# Nanobody design against a Roseobacteraceae DUF6455 domain-containing protein

Target, the DUF6455 domain-containing protein: MHDLDKLKRHAALFDEMAQLQDVDLEQAMLDGHLSIPDLDDAVLRCANCKEPRACAVWQAQQSVPVIQPPAYCQNQELFTELKEG

Starting nanobody, numbered sequentially rather than by an antibody scheme: QVQLVETGGGLVQAGGSLRLSCAASGNIDDFLHVGWYRQAPGKQRELVAAIFITDIRAYADSVQGRFTISRDNAKNAVYLQMNSLTPEDTAVYFCNAAGPLGLGSSDEDNYWGQGTQVTVSS

Here is the predicted structure of the unmutated complex.
């Protein structure tokens, strides 16, 4: 699949962005706050982001925890929902 | 084109254990997630467990703590260890894999196995 490497990269970027905000994605799924379709959609939104290199650089510069992702993040709303609980 | 083959189903007494295996004809690392669904007679198919490419795992509430999903990349397979089985676990269990182009709100681009019967007797 010619987009497989892109999908893997963005799944990793999404997972790291969650970790930087102290959002435990596995626990959110166990608690019923995040579904499989929600996670699939989040990775697809991330894969459509036009700033993946800026995102990776920004993530590498951070000391945890961060309050919110950069403004260009396609998953701002999802992360807000997950942090509110 | 990907084929998924389930094995490990059968008849077991309540309290027993079974281990289901799903072998894929393609590389399982080509999928965003691989998992197990089940369908009992007269019921809708429901999620049992899934494992994502990032190793995030999801479980249905009814199986949490009793079932464990795992992946073995060397064998190109995904497993479901089912412990403390009850008659309510009786169903056909299906392996499912979602590829990169099969993601979204539709499961029409998902890959499914033919299913393996699990029957738990009291």
């Amino acid at each position: 699949m010619h987009d497989l490497d892109k999908l893997k990269r963005h799944a990793a970027l999404f997972d790291e962005m969650a970790q930087l905000q102290d959002v435990d994605l596995e626990q959110a799924m166990l608690d019923g706050h995040l579904s499989i379709p929600d996670l699939d959609d989040a990775v697809l939104r991330c894969a459509n982001c036009k700033e993946p290199r800026a995102c990776a650089v920004w993530q590498a510069q951070q000391s945890v925890p961060v309050i919110q992702p950069p403004a260009y993040c396609q998953n701002q709303e999802l992360f807000t929902e997950l942090k509110e609980g | 084109q990907v084929q998924l083959v389930e094995t490990g189903g059968g008849l077991v007494q309540a309290g027993g254990s079974l281990r289901l295996s799903c072998a894929a004809s393609g590389n399982i690392d080509d999928f965003l997630h691989v998992g197990w669904y089940r369908q009992a007679p007269g019921k809708q198919r429901e999620l049992v467990a899934a494992i994502f490419i990032t190793d995030i795992r999801a479980y249905a509430d009814s199986v949490q703590g009793r079932f464990t999903i795992s992946r073995d990349n060397a064998k190109n397979a995904v497993y479901l260890q089912m412990n403390s089985l009850t008659p309510e676990d009786t169903a056909v269990y299906f392996c499912n894999a979602a590829g990169p182009l099969g993601l979204g709100s539709s499961d029409e681009d998902n890959y499914w196995g033919q299913g393996t019967q699990v029957t738990v007797s009291s």

All structures and binding effects here were predicted, and none was measured.

Round 1. The nanobody received glycine in place of Ile53 and tyrosine in place of Asp55, both in CDR2, and valine in place of Leu101 in CDR3. Ile53 had rested against target Lys8, Asp55 had grazed target Glu26, and Leu101 had no lasting contact. The variant ranked far worse than the starting sequence, which remained the working design. No reliable pose emerged. Glycine may have removed useful packing and loosened the loop, though the changes could not be separated.

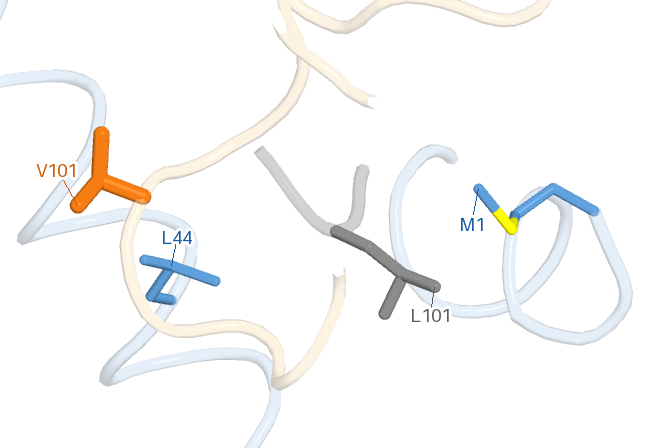
Valine in place of Leu101, overlaid on the earlier pose near target Met1 and Leu44, with the old side chain gray, the new one orange and target residues blue. Throughout, dashed lines are the polar contacts of just the one model drawn; the text counts only contacts that most of the models share.

Round 2. Tyrosine went in place of Phe52 in CDR2, and isoleucine in place of Leu103 in CDR3. Phe52 had lain against target Met29, Ile36 and Leu39, and Leu103 against target Asp40 and Leu44. The variant scored about level with the working design and was not kept. Ile103 held the same partners. Tyr52 kept only Leu39 of its nonpolar neighbors but hydrogen-bonded to target Asp40, perhaps an even trade.

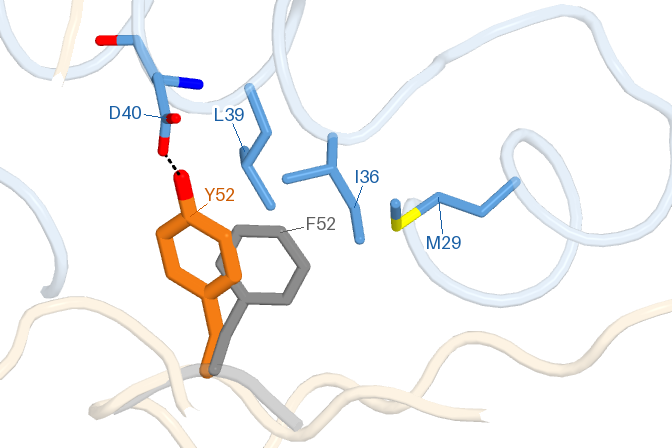
Tyrosine in place of Phe52, with target Met29, Ile36, Leu39 and Asp40.

Round 3. Isoleucine in place of Leu103 was paired with threonine in place of Ile56, a CDR2 residue that had touched target Leu25 and Glu26. This variant ranked better and became the working design. Thr56 kept those partners and added target Leu39, while Ile103 moved from target Asp40 and Leu44 to Asp3, Lys6 and Leu7. Nanobody Asp29 also gained a salt bridge to target Lys8. Threonine, smaller and partly polar, may have suited this mixed surface, but neither change was tested alone.

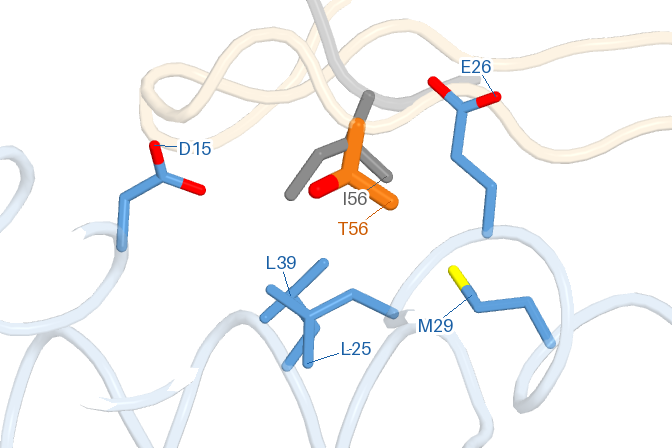
Threonine in place of Ile56, with target Asp15, Leu25, Glu26, Met29 and Leu39.

Round 4. The changes were asparagine in place of Asp29 in CDR1, and proline in place of Thr54 and phenylalanine in place of Arg57 in CDR2. Asp29 and Arg57 had formed salt bridges with target Lys8 and Glu26 respectively, and Thr54 had met target Ala11 and Asp15. By the model, the result was far less likely to bind, and it was dropped. It had no dependable pose. Proline could have distorted CDR2, and phenylalanine could not offer Glu26 an opposite charge.

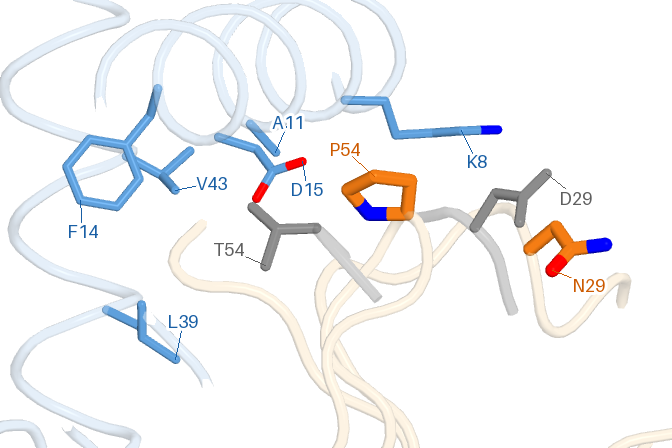
Proline in place of Thr54 and asparagine in place of Asp29, with target residues including Lys8, Ala11 and Asp15.

Round 5. Serine was put in place of Asp30 in CDR1, and arginine in place of Glu108 in CDR3. Asp30 had touched target Leu4, while Glu108 had pressed against target Asp40, acid against acid. The variant scored above the working design and replaced it. Ser30 still met Leu4, and Arg108 formed salt bridges with target Asp40 and Asp41. Turning repulsion into attraction was the likeliest explanation, although serine may have contributed.

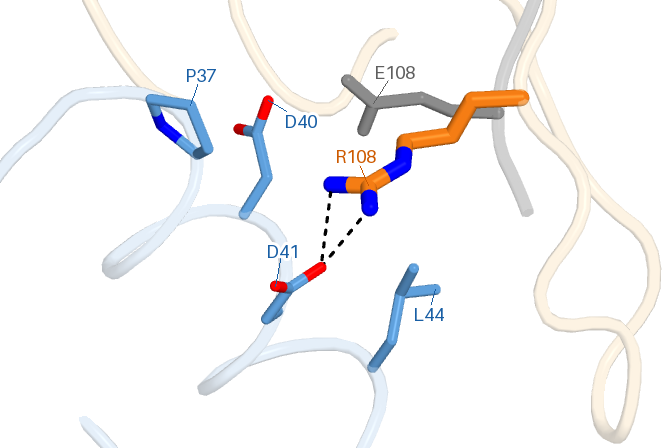
Arginine in place of Glu108, with target Pro37, Asp40, Asp41 and Leu44.

Round 6. CDR3 took serine in place of Gly102, which had no regular partner, and lysine in place of Arg108, which had bridged target Asp40 and Asp41. The ranking was essentially unchanged, and the working design stayed. Ser102 found no steady partner either. Lys108 kept the salt bridge to Asp41 and lay against target Asp40 and Leu44, suggesting that positive charge mattered more than arginine's particular shape.

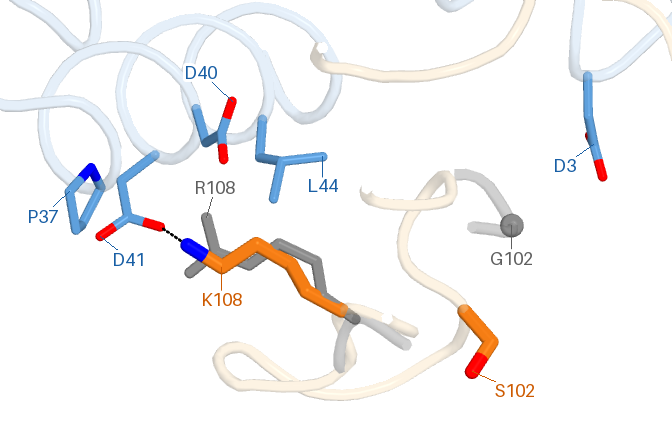
Lysine in place of Arg108 and serine in place of Gly102, with target residues including Asp40, Asp41 and Leu44.

Round 7. CDR2 received leucine in place of Phe52 and valine in place of Ile53. Phe52 had covered target Met29, Ile36 and Leu39, and Ile53 had reached target Leu7, Lys8, Ala11 and Val43. The pair scored far below the working design and was discarded. The model could not place it with confidence. Both replacements were still hydrophobic but smaller, so they may have left this largely nonpolar surface underfilled.

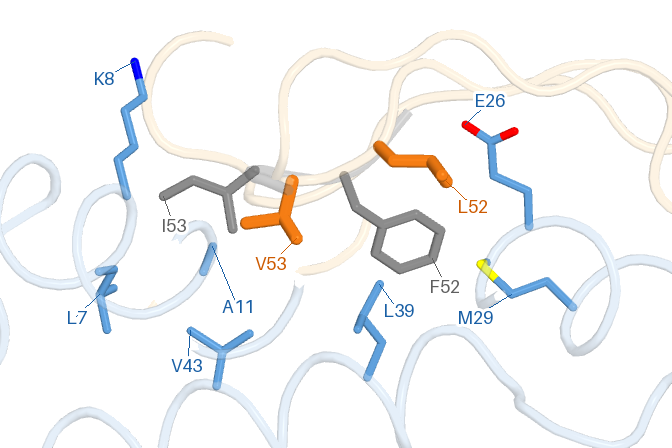
Leucine in place of Phe52 and valine in place of Ile53, with target residues including Leu7, Ala11, Met29 and Leu39.

Round 8. Methionine was tried in place of Leu32 in CDR1, with leucine in place of Arg57. Leu32 had sat against target Leu7, Asp40, Val43 and Leu44, and Arg57 had held target Glu26 by a salt bridge and a backbone hydrogen bond. The variant ranked far worse and was set aside. Leu57 kept the hydrogen bond but not the salt bridge, Met32 lost Leu44, and nanobody Ile53 came away from target Leu7, Ala11 and Val43. Lost charge pairing and looser packing were both plausible causes.

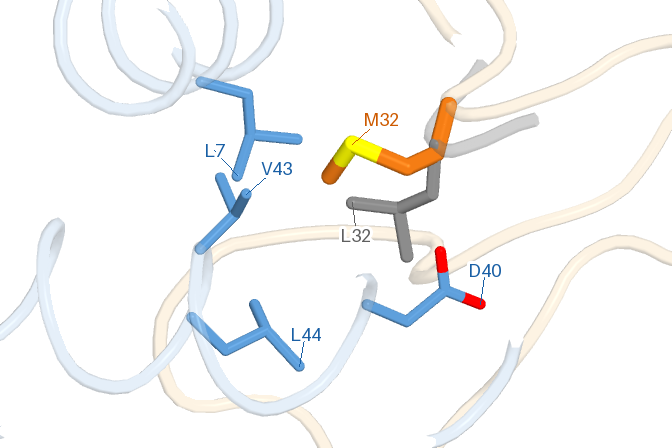
Methionine in place of Leu32, with target Leu7, Asp40, Val43 and Leu44.

Round 9. This round put phenylalanine in place of Ser30, isoleucine in place of Phe52 and tyrosine in place of Asp55. Ser30 had touched target Leu4, Phe52 had covered target Met29, Ile36 and Leu39, and Asp55 had only brushed target Glu26. The model judged the variant far less likely to bind, so it went no further. No convincing pose was found. Together with rounds 2 and 7, this suggested that position 52 needed an aromatic ring, though the added bulk elsewhere could also have been responsible.

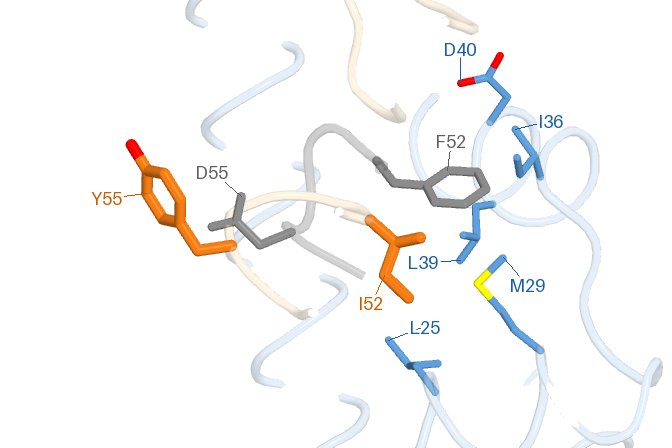
Isoleucine in place of Phe52 and tyrosine in place of Asp55, with target residues including Met29, Ile36 and Leu39.

Round 10. CDR1 took tyrosine in place of Ser30, beside target Leu4, and valine in place of Leu32, which had contacted target Leu7, Asp40, Val43 and Leu44. The result scored far below the working design and was not retained. The pose shifted, and Tyr30 met target Leu4 and Leu7 and hydrogen-bonded to the backbone of target His2. Val32 kept only Asp40. It was probably too short to reach leucine's nonpolar partners, a loss that tyrosine's new contacts apparently did not offset.

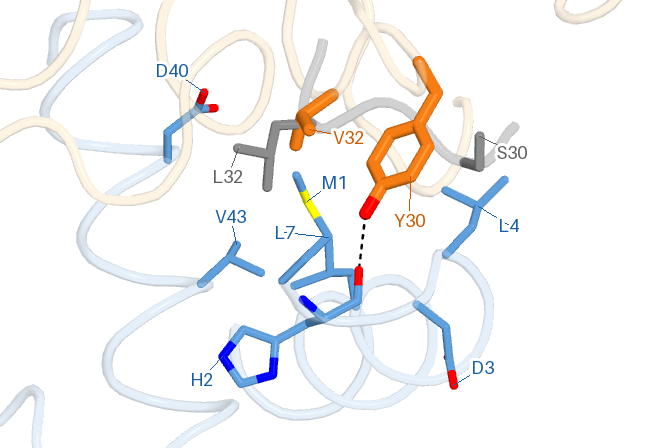
Valine in place of Leu32 and tyrosine in place of Ser30, with target residues including His2, Leu4, Leu7, Asp40 and Val43.

Round 11. Lysine went in place of Ala58 in CDR2, with serine in place of Gly104 and methionine in place of Arg108 in CDR3. Ala58 had touched target Met29, Gly104 had made a backbone hydrogen bond with target Asn48, and Arg108 had paired with target Asp40 and Asp41. The combination ranked far worse and was dropped. Its pose was too uncertain to interpret. Methionine removed the charge facing the aspartates, while lysine or serine may have crowded a close approach.

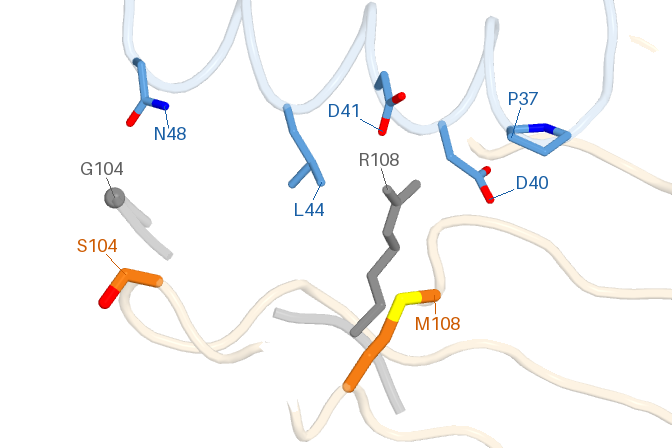
Methionine in place of Arg108 and serine in place of Gly104, overlaid on the earlier pose near target Asp40, Asp41 and Asn48.

Round 12. The changes were tyrosine in place of Asp29 and, in CDR3, isoleucine in place of Ala98 and serine in place of Gly102. Asp29 had paired with target Lys8, Ala98 had barely reached target Asp40, and Gly102 had no steady contact. By the model, this variant was more likely to bind, and it became the working design. In a shifted pose, Ile98 lay against target Ile36, Pro37 and Asp40, and nanobody framework Leu47 moved from target Ile36 to Met29 and Leu30. Tyr29 had no lasting partner, and Ser102 only skimmed target His2 and Leu44. Isoleucine filling space that alanine had left empty was the most plausible benefit, though it was not isolated.

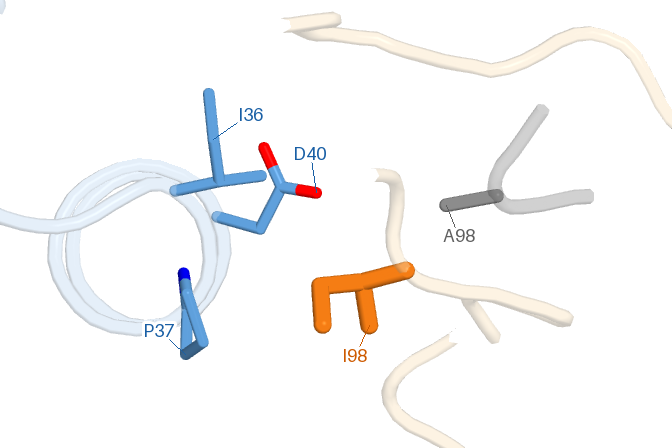
Isoleucine in place of Ala98, with target Ile36, Pro37 and Asp40.

Round 13. Leucine was put in place of Ser30, which had touched target Leu4, and asparagine in place of Ser102, which had skimmed target His2 and Leu44. The variant scored below the working design and was not adopted. Leu30 gained no further partner, and Asn102 had no steady one. Nanobody Leu32 lost target Leu7 and Val43, and Thr54 lost target Asp15, hinting that the larger side chains disturbed packing elsewhere.

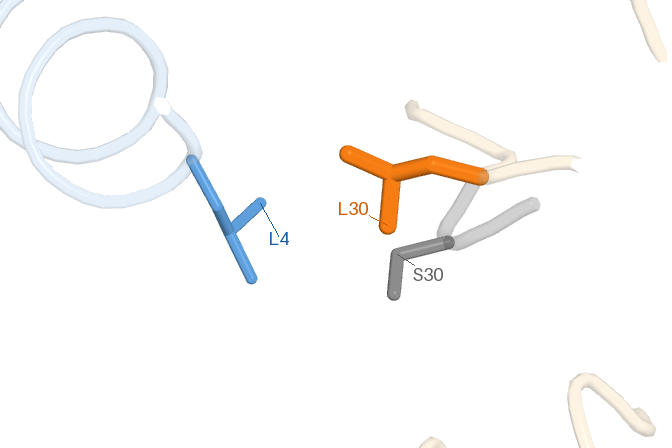
Leucine in place of Ser30, with target Leu4.

Round 14. Asparagine in place of Ser102, near target His2 and Leu44, was combined with tyrosine in place of Arg108. Arg108 had formed a salt bridge with target Asp41 and leaned on Leu44. This pair ranked far worse, leaving the working design as it was. Tyr108 kept only Leu44, Asn102 again lacked a partner, and nanobody Leu101 lost target Asp40 and Leu44. Since round 13 also carried Asn102 and fell less, the missing charge was the stronger suspect.

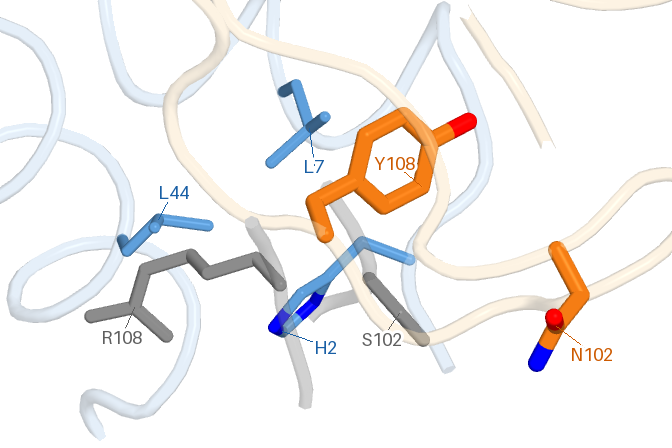
Tyrosine in place of Arg108 and asparagine in place of Ser102, with the old binder overlaid on the new pose near target His2, Leu7 and Leu44.

Round 15. The nanobody received isoleucine in place of Val34 in CDR1, glutamate in place of Ala58, and leucine in place of Asp109 in CDR3. Val34 had grazed target Ile36, Ala58 had rested on target Glu26, and Asp109 had no regular contact. The variant was far less likely to bind, by the model, and was discarded. No trustworthy pose formed. Glu58 could have been repelled by Glu26, but lysine here had also accompanied a large drop, so size may have mattered too.

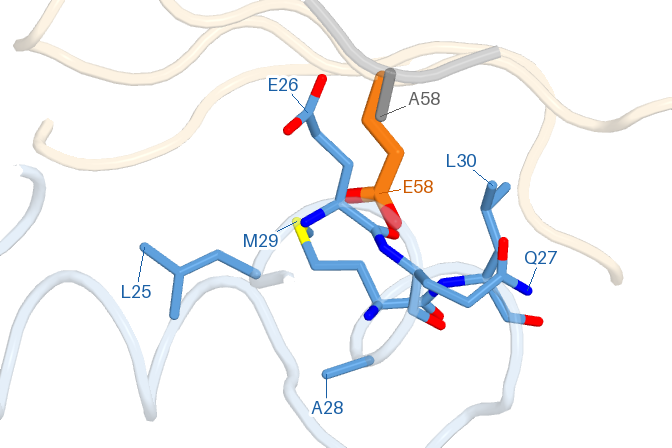
Glutamate in place of Ala58, overlaid on the earlier pose near target Leu25 through Leu30.

Round 16. Valine went in place of Ser30, with aspartate in place of Pro100 and valine in place of Asn110 in CDR3. Ser30 had touched target Leu4, Pro100 had no steady partner, and Asn110 had brushed target Pro37. The variant scored far below the working design and was not kept. Val110 settled against Pro37, but neither Val30 nor Asp100 held a contact. Nanobody Thr54 lost target Ala12 and Asp15, and Leu32 lost target Val43. Removing proline may have loosened CDR3, though the contacts did not single out a cause.

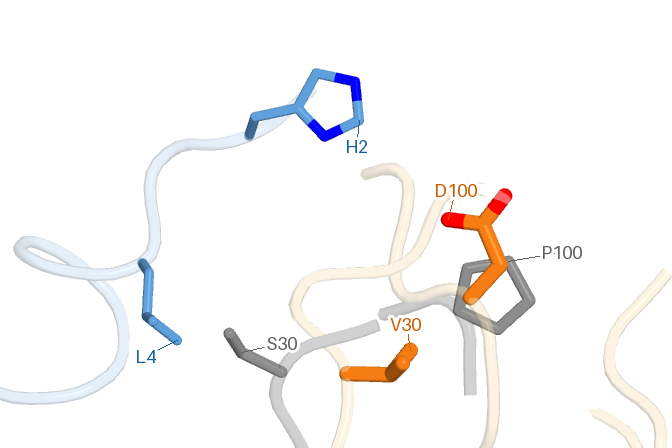
Valine in place of Ser30 and aspartate in place of Pro100, with target His2 and Leu4.

The best design came from round 12. It ranked far better than the start, had a confidently predicted interface, and carried Tyr29, Ser30, Thr56, Ile98, Ser102, Ile103 and Arg108 as its changes.

Final nanobody: QVQLVETGGGLVQAGGSLRLSCAASGNIYSFLHVGWYRQAPGKQRELVAAIFITDTRAYADSVQGRFTISRDNAKNAVYLQMNSLTPEDTAVYFCNAIGPLSIGSSDRDNYWGQGTQVTVSS

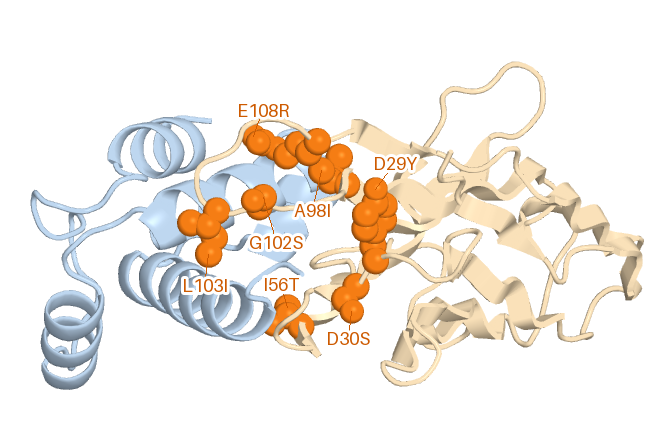
The final complex, with the target pale blue, the nanobody pale orange and side chains that differ from the start as orange spheres.

On this mostly helical site, the predictions favored well-fitted hydrophobic side chains. These were an aromatic ring at nanobody position 52 against target Leu25, Met29 and Leu39, Leu32 against target Leu7 and Val43, and Ile98 against target Ile36 and Pro37. Nanobody Ile53 met target Lys8, and Ile103 met target Lys6, Leu7 and Ala47.

The target's acidic residues appeared to want positive or hydrogen-bonding partners. The predictions favored arginine or lysine at nanobody position 108 for target Asp41, and the best design placed His33 by target Asp40, Thr54 by target Asp15 and Thr56 by target Glu26. Both variants lacking nanobody Arg57 ranked far worse, although its salt bridge was not among the final contacts. The bridge from nanobody Asp29 to target Lys8 was dispensable, at least alongside the other round 12 changes.

The predictions weighed against an acidic or neutral residue at nanobody position 108, smaller side chains at 32, 52 or 53, and larger ones in place of Ser30 or Ala58. Every round combined changes, so each of these preferences remained an inference.